The target is ribosomal RNA small subunit methyltransferase D from Alphaproteobacteria.

Target sequence: MQLRITGGYLKGKKIIHRKNISVRPTSSKVRQSIFNRIINNHILNTPLSESHFRFTDIFSGSGIIGFEALSRNFKTVNIFENSEVLINSIYKNACKLKIQDRMTLFCTDARLPPKAKEISDIIYIDPPYNAEISIPTILAFEKRGWISENTIIFVETSIKEDLIIPGSYNYIDSRNYGITKISTIKKV

Starting nanobody, numbered sequentially along the chain: QVQLQESGGGLVQAGGSLRLSCAKSGRTDSNYQMGWFRQAPGKEREFVAAISYDGDSTNYADSVKGRFTILRDKGMNTAYLQMNSLEPEDTAVYYCAAGWGNPRNEYSYIFWGQGTQVTVSS

Computed backbone of the complex, before any changes:
Amino acid sequence: MQLRITGGYLKGKKIIHRKNISVRPTSSKVRQSIFNRIINNHILNTPLSESHFRFTDIFSGSGIIGFEALSRNFKTVNIFENSEVLINSIYKNACKLKIQDRMTLFCTDARLPPKAKEISDIIYIDPPYNAEISIPTILAFEKRGWISENTIIFVETSIKEDLIIPGSYNYIDSRNYGITKISTIKKV
Amino acid sequence: QVQLQESGGGLVQAGGSLRLSCAKSGRTDSNYQMGWFRQAPGKEREFVAAISYDGDSTNYADSVKGRFTILRDKGMNTAYLQMNSLEPEDTAVYYCAAGWGNPRNEYSYIFWGQGTQVTVSS
Repeated sequence: MQLRITGGYLKGKKIIHRKNISVRPTSSKVRQSIFNRIINNHILNTPLSESHFRFTDIFSGSGIIGFEALSRNFKTVNIFENSEVLINSIYKNACKLKIQDRMTLFCTDARLPPKAKEISDIIYIDPPYNAEISIPTILAFEKRGWISENTIIFVETSIKEDLIIPGSYNYIDSRNYGITKISTIKKV
Repeated sequence: QVQLQESGGGLVQAGGSLRLSCAKSGRTDSNYQMGWFRQAPGKEREFVAAISYDGDSTNYADSVKGRFTILRDKGMNTAYLQMNSLEPEDTAVYYCAAGWGNPRNEYSYIFWGQGTQVTVSS
């Protein structure tokens, strides 16, 4: 399976993925739209060129969301994926693109994250099926120091799913992209 | 499972040289980067050097750049740290580690050796 980076200085570069695990990658249109919102709608308070923003991709699968962020000049990207096979693939693709120094790869169960050294400015979460995993995972990341009141969280679900937001979080908006819904939330 | 074993530590006079070795055994079909970290008494563990799985990329802490060289065997899961122009400040336990991603971030490393002592006398 091949995926292409949709924007930034790595636009058009491809990510090669071995065929031993079923992966449902976020479509190129959805990826492009999400990053256009991040960059063009001032969802961050300062331009990426003037700041050292950190992006965290939870349940990353192929790593394509993290690669999109790096291509668009996020300073660093954290990748959470518990499959050694997928992590090794992400690492090899990063080495071919010569960006492995800007990625931190956590081969672990994201529901049990390590203590954070730095907060994340943007978090993207897309668990395999069931938005039921997303909220408990977000709360675990908060408990371990990954989330501040300035962190913007994108949650990918199907359009048929209702995401139940805990009272400690504000719902910002959501957008539909065919059968995919991206909900934006922020800690109160 | 993957096991890391350091060797080559010891006592050396300032200005001298040592070569540390790290042998990775067990499962050998995974593509791991290899790194060296060190911890002096009472201090936090710090990054020293790292080399990518294919040997094409190396990283060094500023404090050792130009004095230390990381190498790995072609086709083998063994990494070496050649330490030249040693200073008393290099005295520490040196740990070998294996993992993926940002070479300077200790969270990138899944497997760790037990460490080998390097003591540099003035």

All structures and binding outcomes here are computed predictions, and none has been measured.

## Variant 1: position 108

Swapping S to D at position 108, in the binder's CDR3, is predicted to weaken binding. The starting design, our current lead, has no reliable placement on the target, and the added negative charge does not supply one.

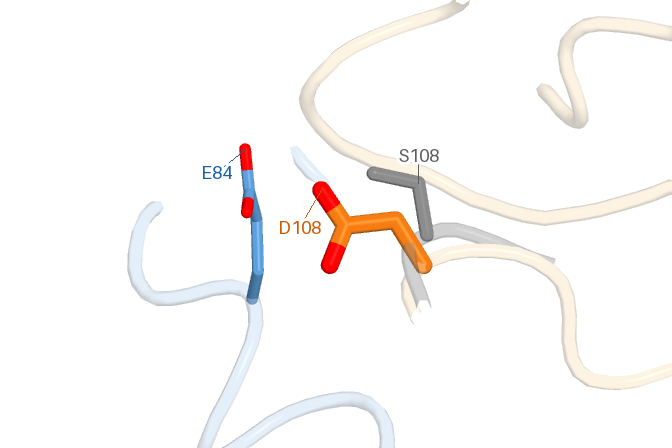
S to D at position 108 near target E84, models overlaid, with the old side chain gray, the new one orange and target residues blue. Only one of the repeated predictions is pictured each time, with dashes for its possible hydrogen bonds; the text follows the consensus of the predictions, so the two can differ.

## Variant 2: position 33

The variant with Q to I at position 33 shows a computed loss in affinity. CDR1 trades a polar amide for a branched hydrocarbon, but neither model docks clearly enough to explain the loss.

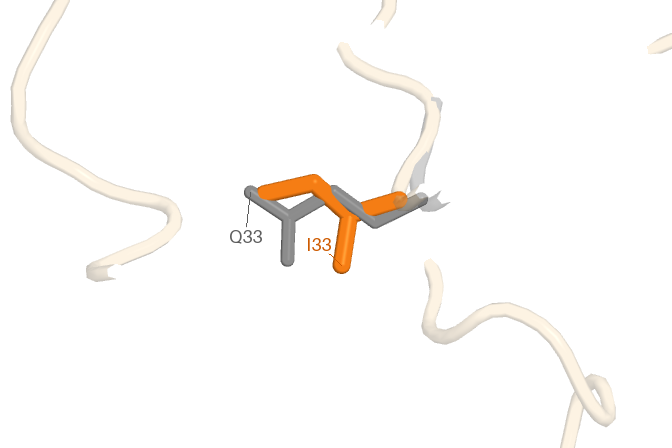
Q to I at position 33, models overlaid, with no target residue close enough to draw.

## Variant 3: positions 57 and 101

With S to R at position 57 and G to P at position 101, the modelled complex is likely looser than the current lead's. CDR2 gains a charge and CDR3 loses flexibility. Docking remains uncertain, and the two effects cannot be separated.

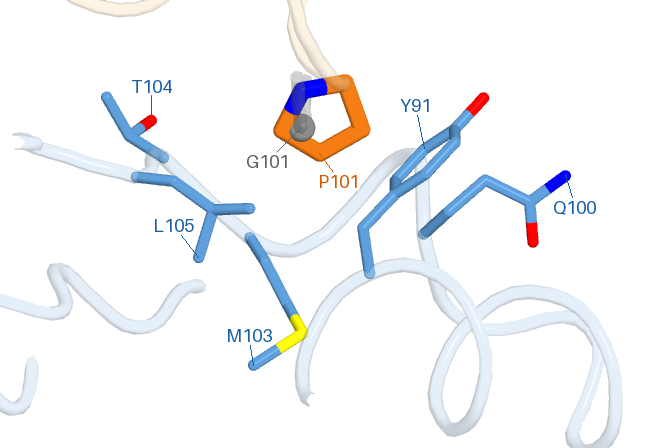
G to P at position 101, with target Y91, Q100 and M103 to L105.

## Variant 4: position 108

The variant carrying S to R at position 108 is expected to bind less tightly. Neither charge improves on serine here, and there are no dependable contacts to say why.

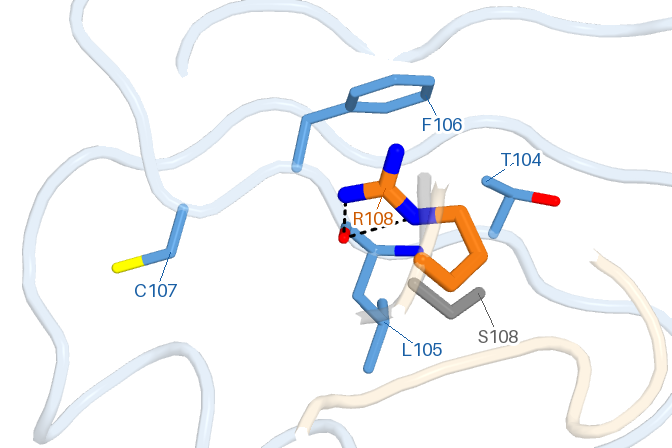
S to R at position 108, with target T104 to C107.

## Variant 5: position 33

For Q to R at position 33, predicted binding is down. Like isoleucine, the long, positive arginine leaves the binder's placement unresolved.

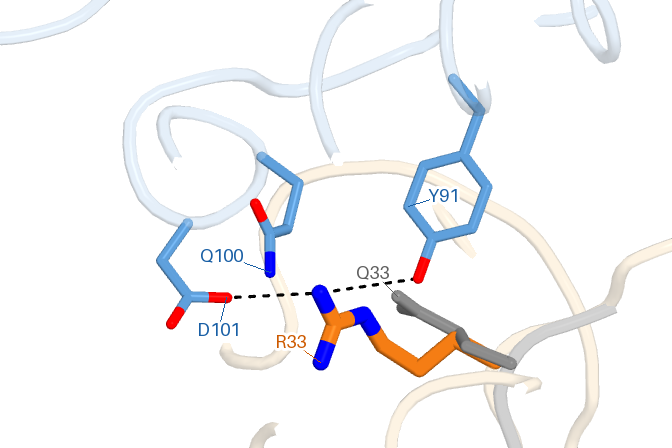
Q to R at position 33, with target Y91, Q100 and D101.

## Variant 6: position 100

Swapping W to M at position 100 brings a predicted loss in affinity. A flexible chain replaces a broad ring in CDR3, and still no trustworthy interface appears.

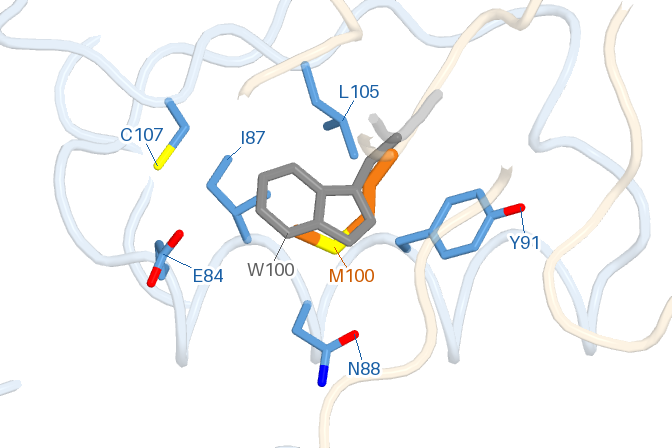
W to M at position 100, with target E84, I87, N88, Y91, L105 and C107.

## Variant 7: position 102

The complex bearing N to Y at position 102 is computed to be looser. CDR3 exchanges a small amide for a bulky ring, but the docking is too uncertain to reveal a cause.

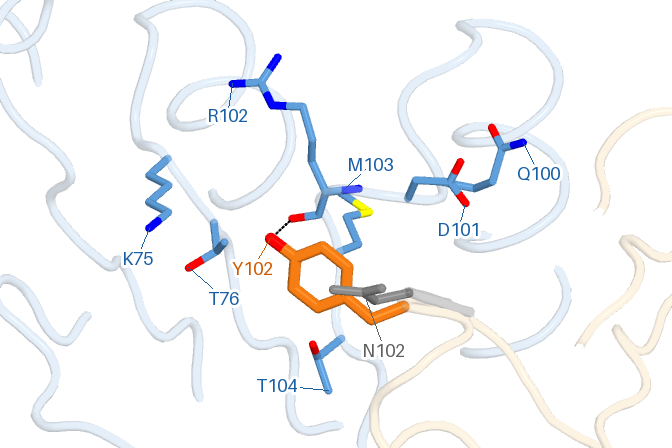
N to Y at position 102, with target K75, T76 and Q100 to T104.

## Variant 8: position 31

The variant with N to E at position 31 is predicted to bind more tightly. The binder now settles into a definite position. In CDR1, E31 lies against K92 on a target helix and forms a salt bridge with it, while a backbone hydrogen bond links E31 to target N88. Longer than asparagine and negatively charged, glutamate plausibly anchors the loop to that lysine. This becomes the current lead.

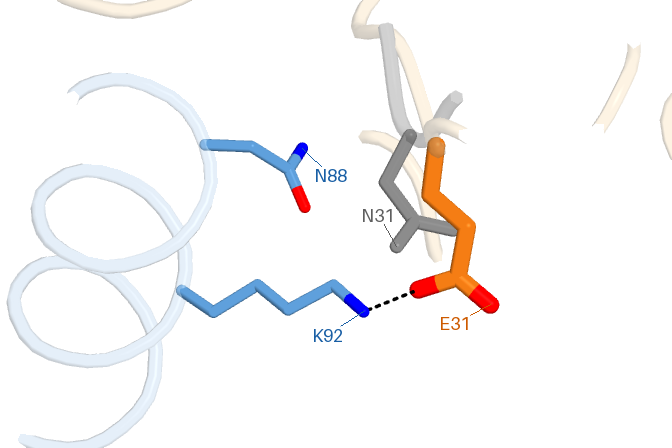
N to E at position 31, with target N88 and K92.

## Variant 9: positions 32 and 102

For Y to H at position 32 with N to K at position 102, predicted binding is sharply down. In the current lead, binder Y32 only grazes target E84, whereas binder N102 pairs backbone to backbone with target Q100 and M103, rests against D101 and hydrogen-bonds to its backbone. The variant loses its defined placement. Disturbing N102 seems the likelier cause, though neither swap is isolated.

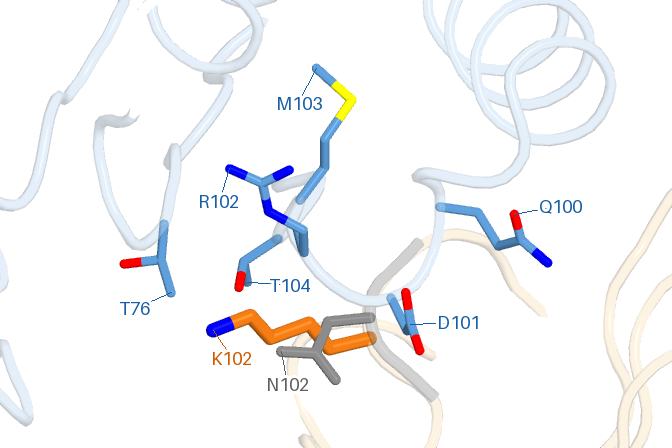
N to K at position 102, with target T76 and Q100 to T104.

## Variant 10: position 30

Swapping S to T at position 30 leaves computed affinity essentially unchanged. Serine in CDR1 brushes target N88, and threonine, with its extra methyl group, sits against it more fully. That contact apparently adds little, and S30 stays.

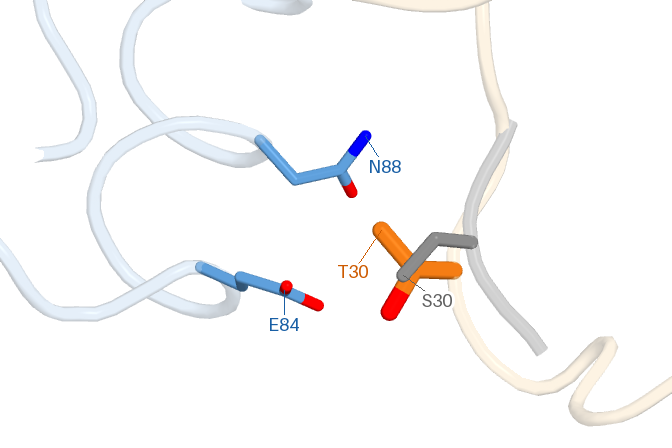
S to T at position 30, with target E84 and N88.

## Variant 11: positions 100 and 110

With W to R at position 100 and I to K at position 110, the modelled complex is likely tighter. Binder W100 lies against target E84, I87, Y91 and C107, while binder I110 has no lasting contact. Both new CDR3 residues form salt bridges with E84, and R100 also hydrogen-bonds to target N88 and leans on N88 and Y91.

Matching the helix's negative charge appears to outweigh two lost hydrogen bonds, from binder E31 to target N88 and from binder N102 to target D101. Neither swap can take sole credit, and both enter the current lead.

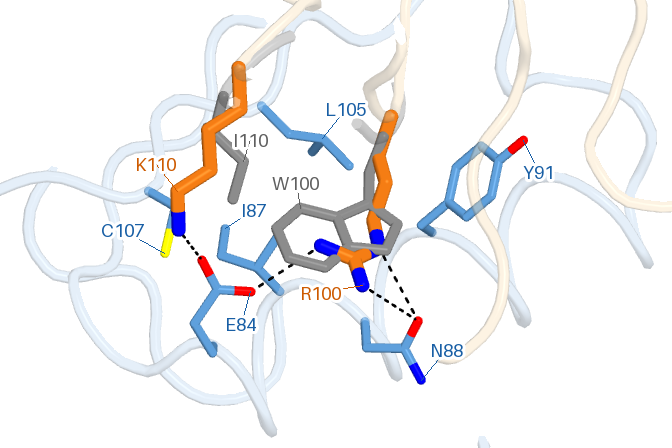
W to R at position 100 and I to K at position 110, with target E84, I87, N88, Y91, L105 and C107.

## Variant 12: positions 32 and 107

The variant with Y to R at position 32 and Y to M at position 107 is expected to bind far less tightly. Binder Y32 makes only slight contact with target E84, but Y107 in CDR3 nestles against target F106, P114 and K117 and hydrogen-bonds to the K115 backbone. Methionine has neither ring nor hydroxyl. No clear docking survives, though the blame cannot be divided between the swaps.

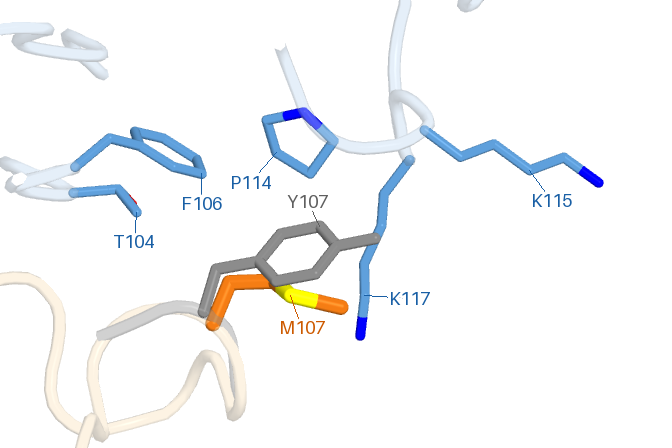
Y to M at position 107, overlaid on the earlier complex, with target T104, F106, P114, K115 and K117.

## Variant 13: position 52

For S to D at position 52, predicted binding is flat. Serine in CDR2 skims target Y91, and aspartate skims both Y91 and Q100, forming no salt bridge. Binder Q33 comes to rest against Y91, without evident benefit. The current lead stands.

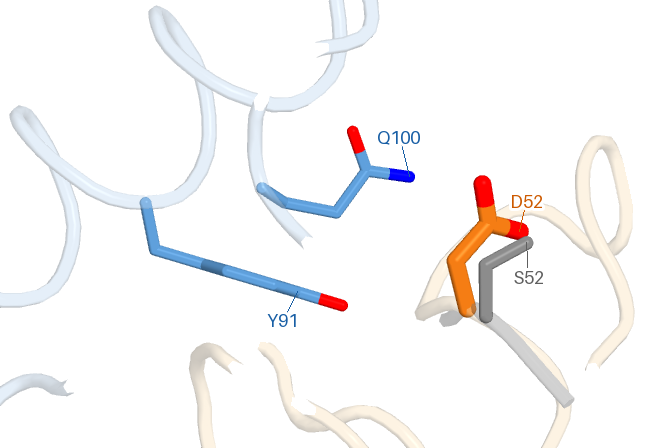
S to D at position 52, with target Y91 and Q100.

## Variant 14: positions 53 and 103

Swapping Y to R at position 53 and P to I at position 103 gives a large computed loss in affinity. Binder Y53 in CDR2 lies along target Y91 and C95, with a backbone hydrogen bond to Y91, and binder P103 rests against target D101. The variant has no convincing placement. Losing the aromatic surface, the proline's restraint on CDR3, or both could be responsible.

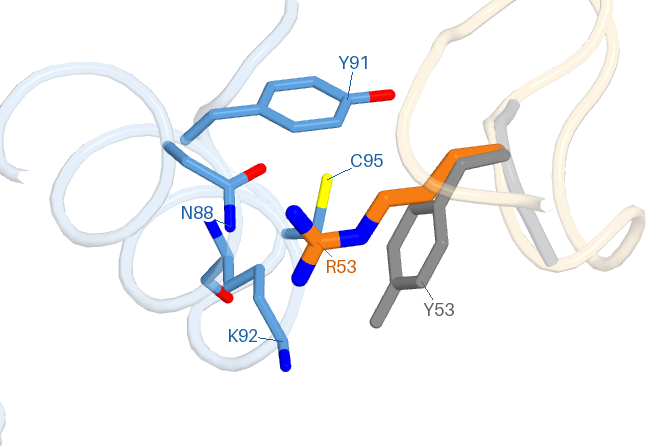
Y to R at position 53, overlaid on the earlier complex, with target N88, Y91, K92 and C95.

## Variant 15: positions 32 and 100

The complex bearing Y to R at position 32 and R to Y at position 100 is predicted to be looser. Binder R32 turns a glancing contact with target E84 into a salt bridge. Binder Y100 covers target I87, N88, Y91 and L105, but gives up arginine's bridge to E84 and hydrogen bond to N88. New contacts from binder Q33, S57 and N102 do not compensate.

The positive charge may be better placed at position 100, though the swaps are not separated. Because this variant docks, R32 need not destroy the interface, which shifts suspicion toward M107 in variant 12.

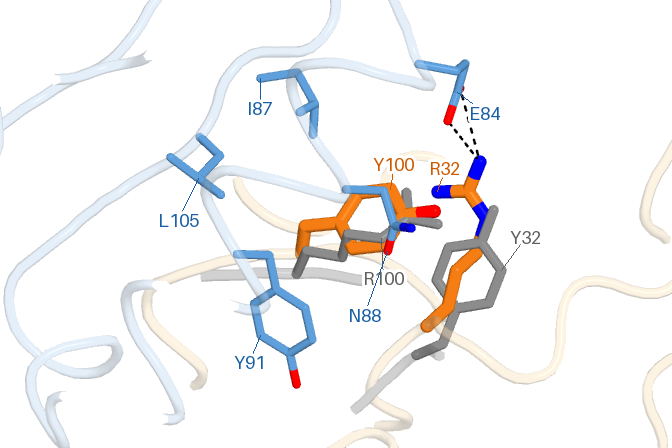
Y to R at position 32 and R to Y at position 100, with target E84, I87, N88, Y91 and L105.

## Variant 16: position 107

The variant with Y to G at position 107 is expected to bind less tightly. Glycine keeps none of tyrosine's contacts with target F106, P114, K115 and K117. Binder N102 also loses its backbone pairing with target Q100, and binder N105 its hydrogen bond to target T104. Although binder Q33 gains contact with target Y91 and N102 regains its bond to D101, this single swap suggests that Y107 both grips the target and steadies CDR3.

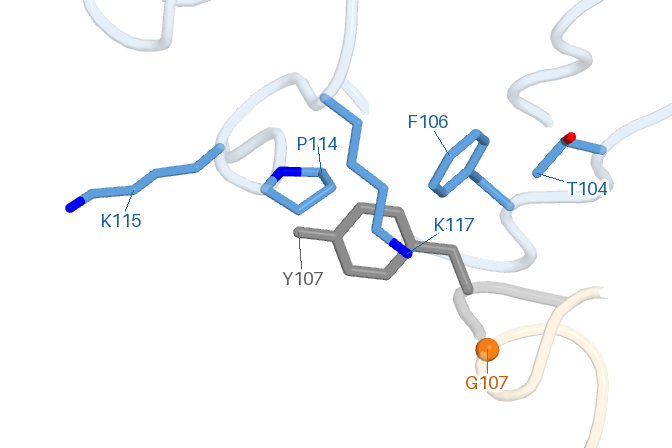
Y to G at position 107, with target T104, F106, P114, K115 and K117.

## Variant 17: position 52

For S to T at position 52, predicted binding is sharply up. Where serine merely skims target Y91, threonine fits against target C95 and Q100, at the meeting of helix and loop. Binder Q33 settles against Y91, and binder N105 loses its hydrogen bond to target T104. The same Q33 contact accompanies aspartate at position 52 without a gain, so the likelier explanation is that threonine's methyl group fills a small gap. This becomes the current lead.

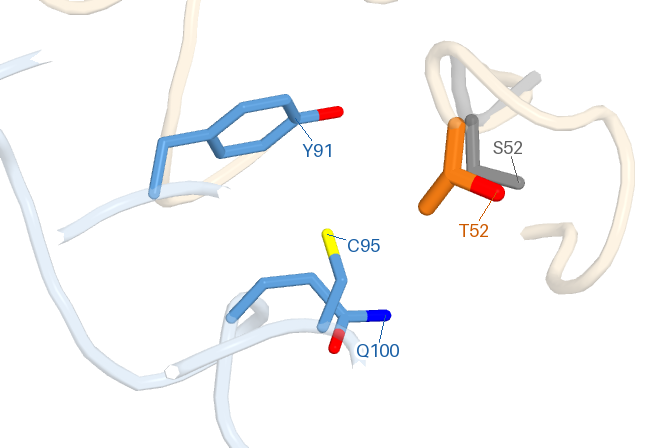
S to T at position 52, with target Y91, C95 and Q100.

## What the target wants

The best design overall is variant 17, which carries E31, T52, R100 and K110. It has a well-defined modelled interface and is predicted to bind far better than the start.

Final sequence: QVQLQESGGGLVQAGGSLRLSCAKSGRTDSEYQMGWFRQAPGKEREFVAAITYDGDSTNYADSVKGRFTILRDKGMNTAYLQMNSLEPEDTAVYYCAAGRGNPRNEYSYKFWGQGTQVTVSS

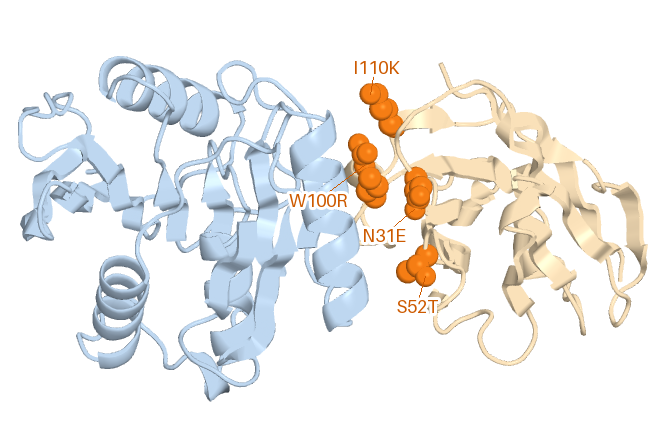
The final complex, with the target pale blue, the binder pale orange and the changed side chains as orange spheres.

Along the target helix, the predictions favor complementary charges: an acidic residue at binder position 31 for target K92, and long basic residues at positions 100 and 110 for target E84. Between these, target Y91 is met by the binder's polar Q33, aromatic Y53 and R100. Position 52 suits a small, branched, uncharged side chain against target C95 and Q100.

Along the target's strand and loops, the predictions favor keeping CDR3's original residues. Binder N102 pairs with the target backbone at Q100 and M103, binder P103 and N59 meet target D101, and binder N105 rests against target T104. Position 107 is best served by tyrosine, whose ring and hydroxyl suit the patch from target F106 and P114 to K117.

The predictions argue against removing that tyrosine, enlarging N102, or replacing Y53 and P103 together. Isoleucine or arginine at position 33 and either charge at position 108 also fare poorly, though only in designs without a settled placement. Extra contact alone, as at position 30, is not enough to raise predicted affinity.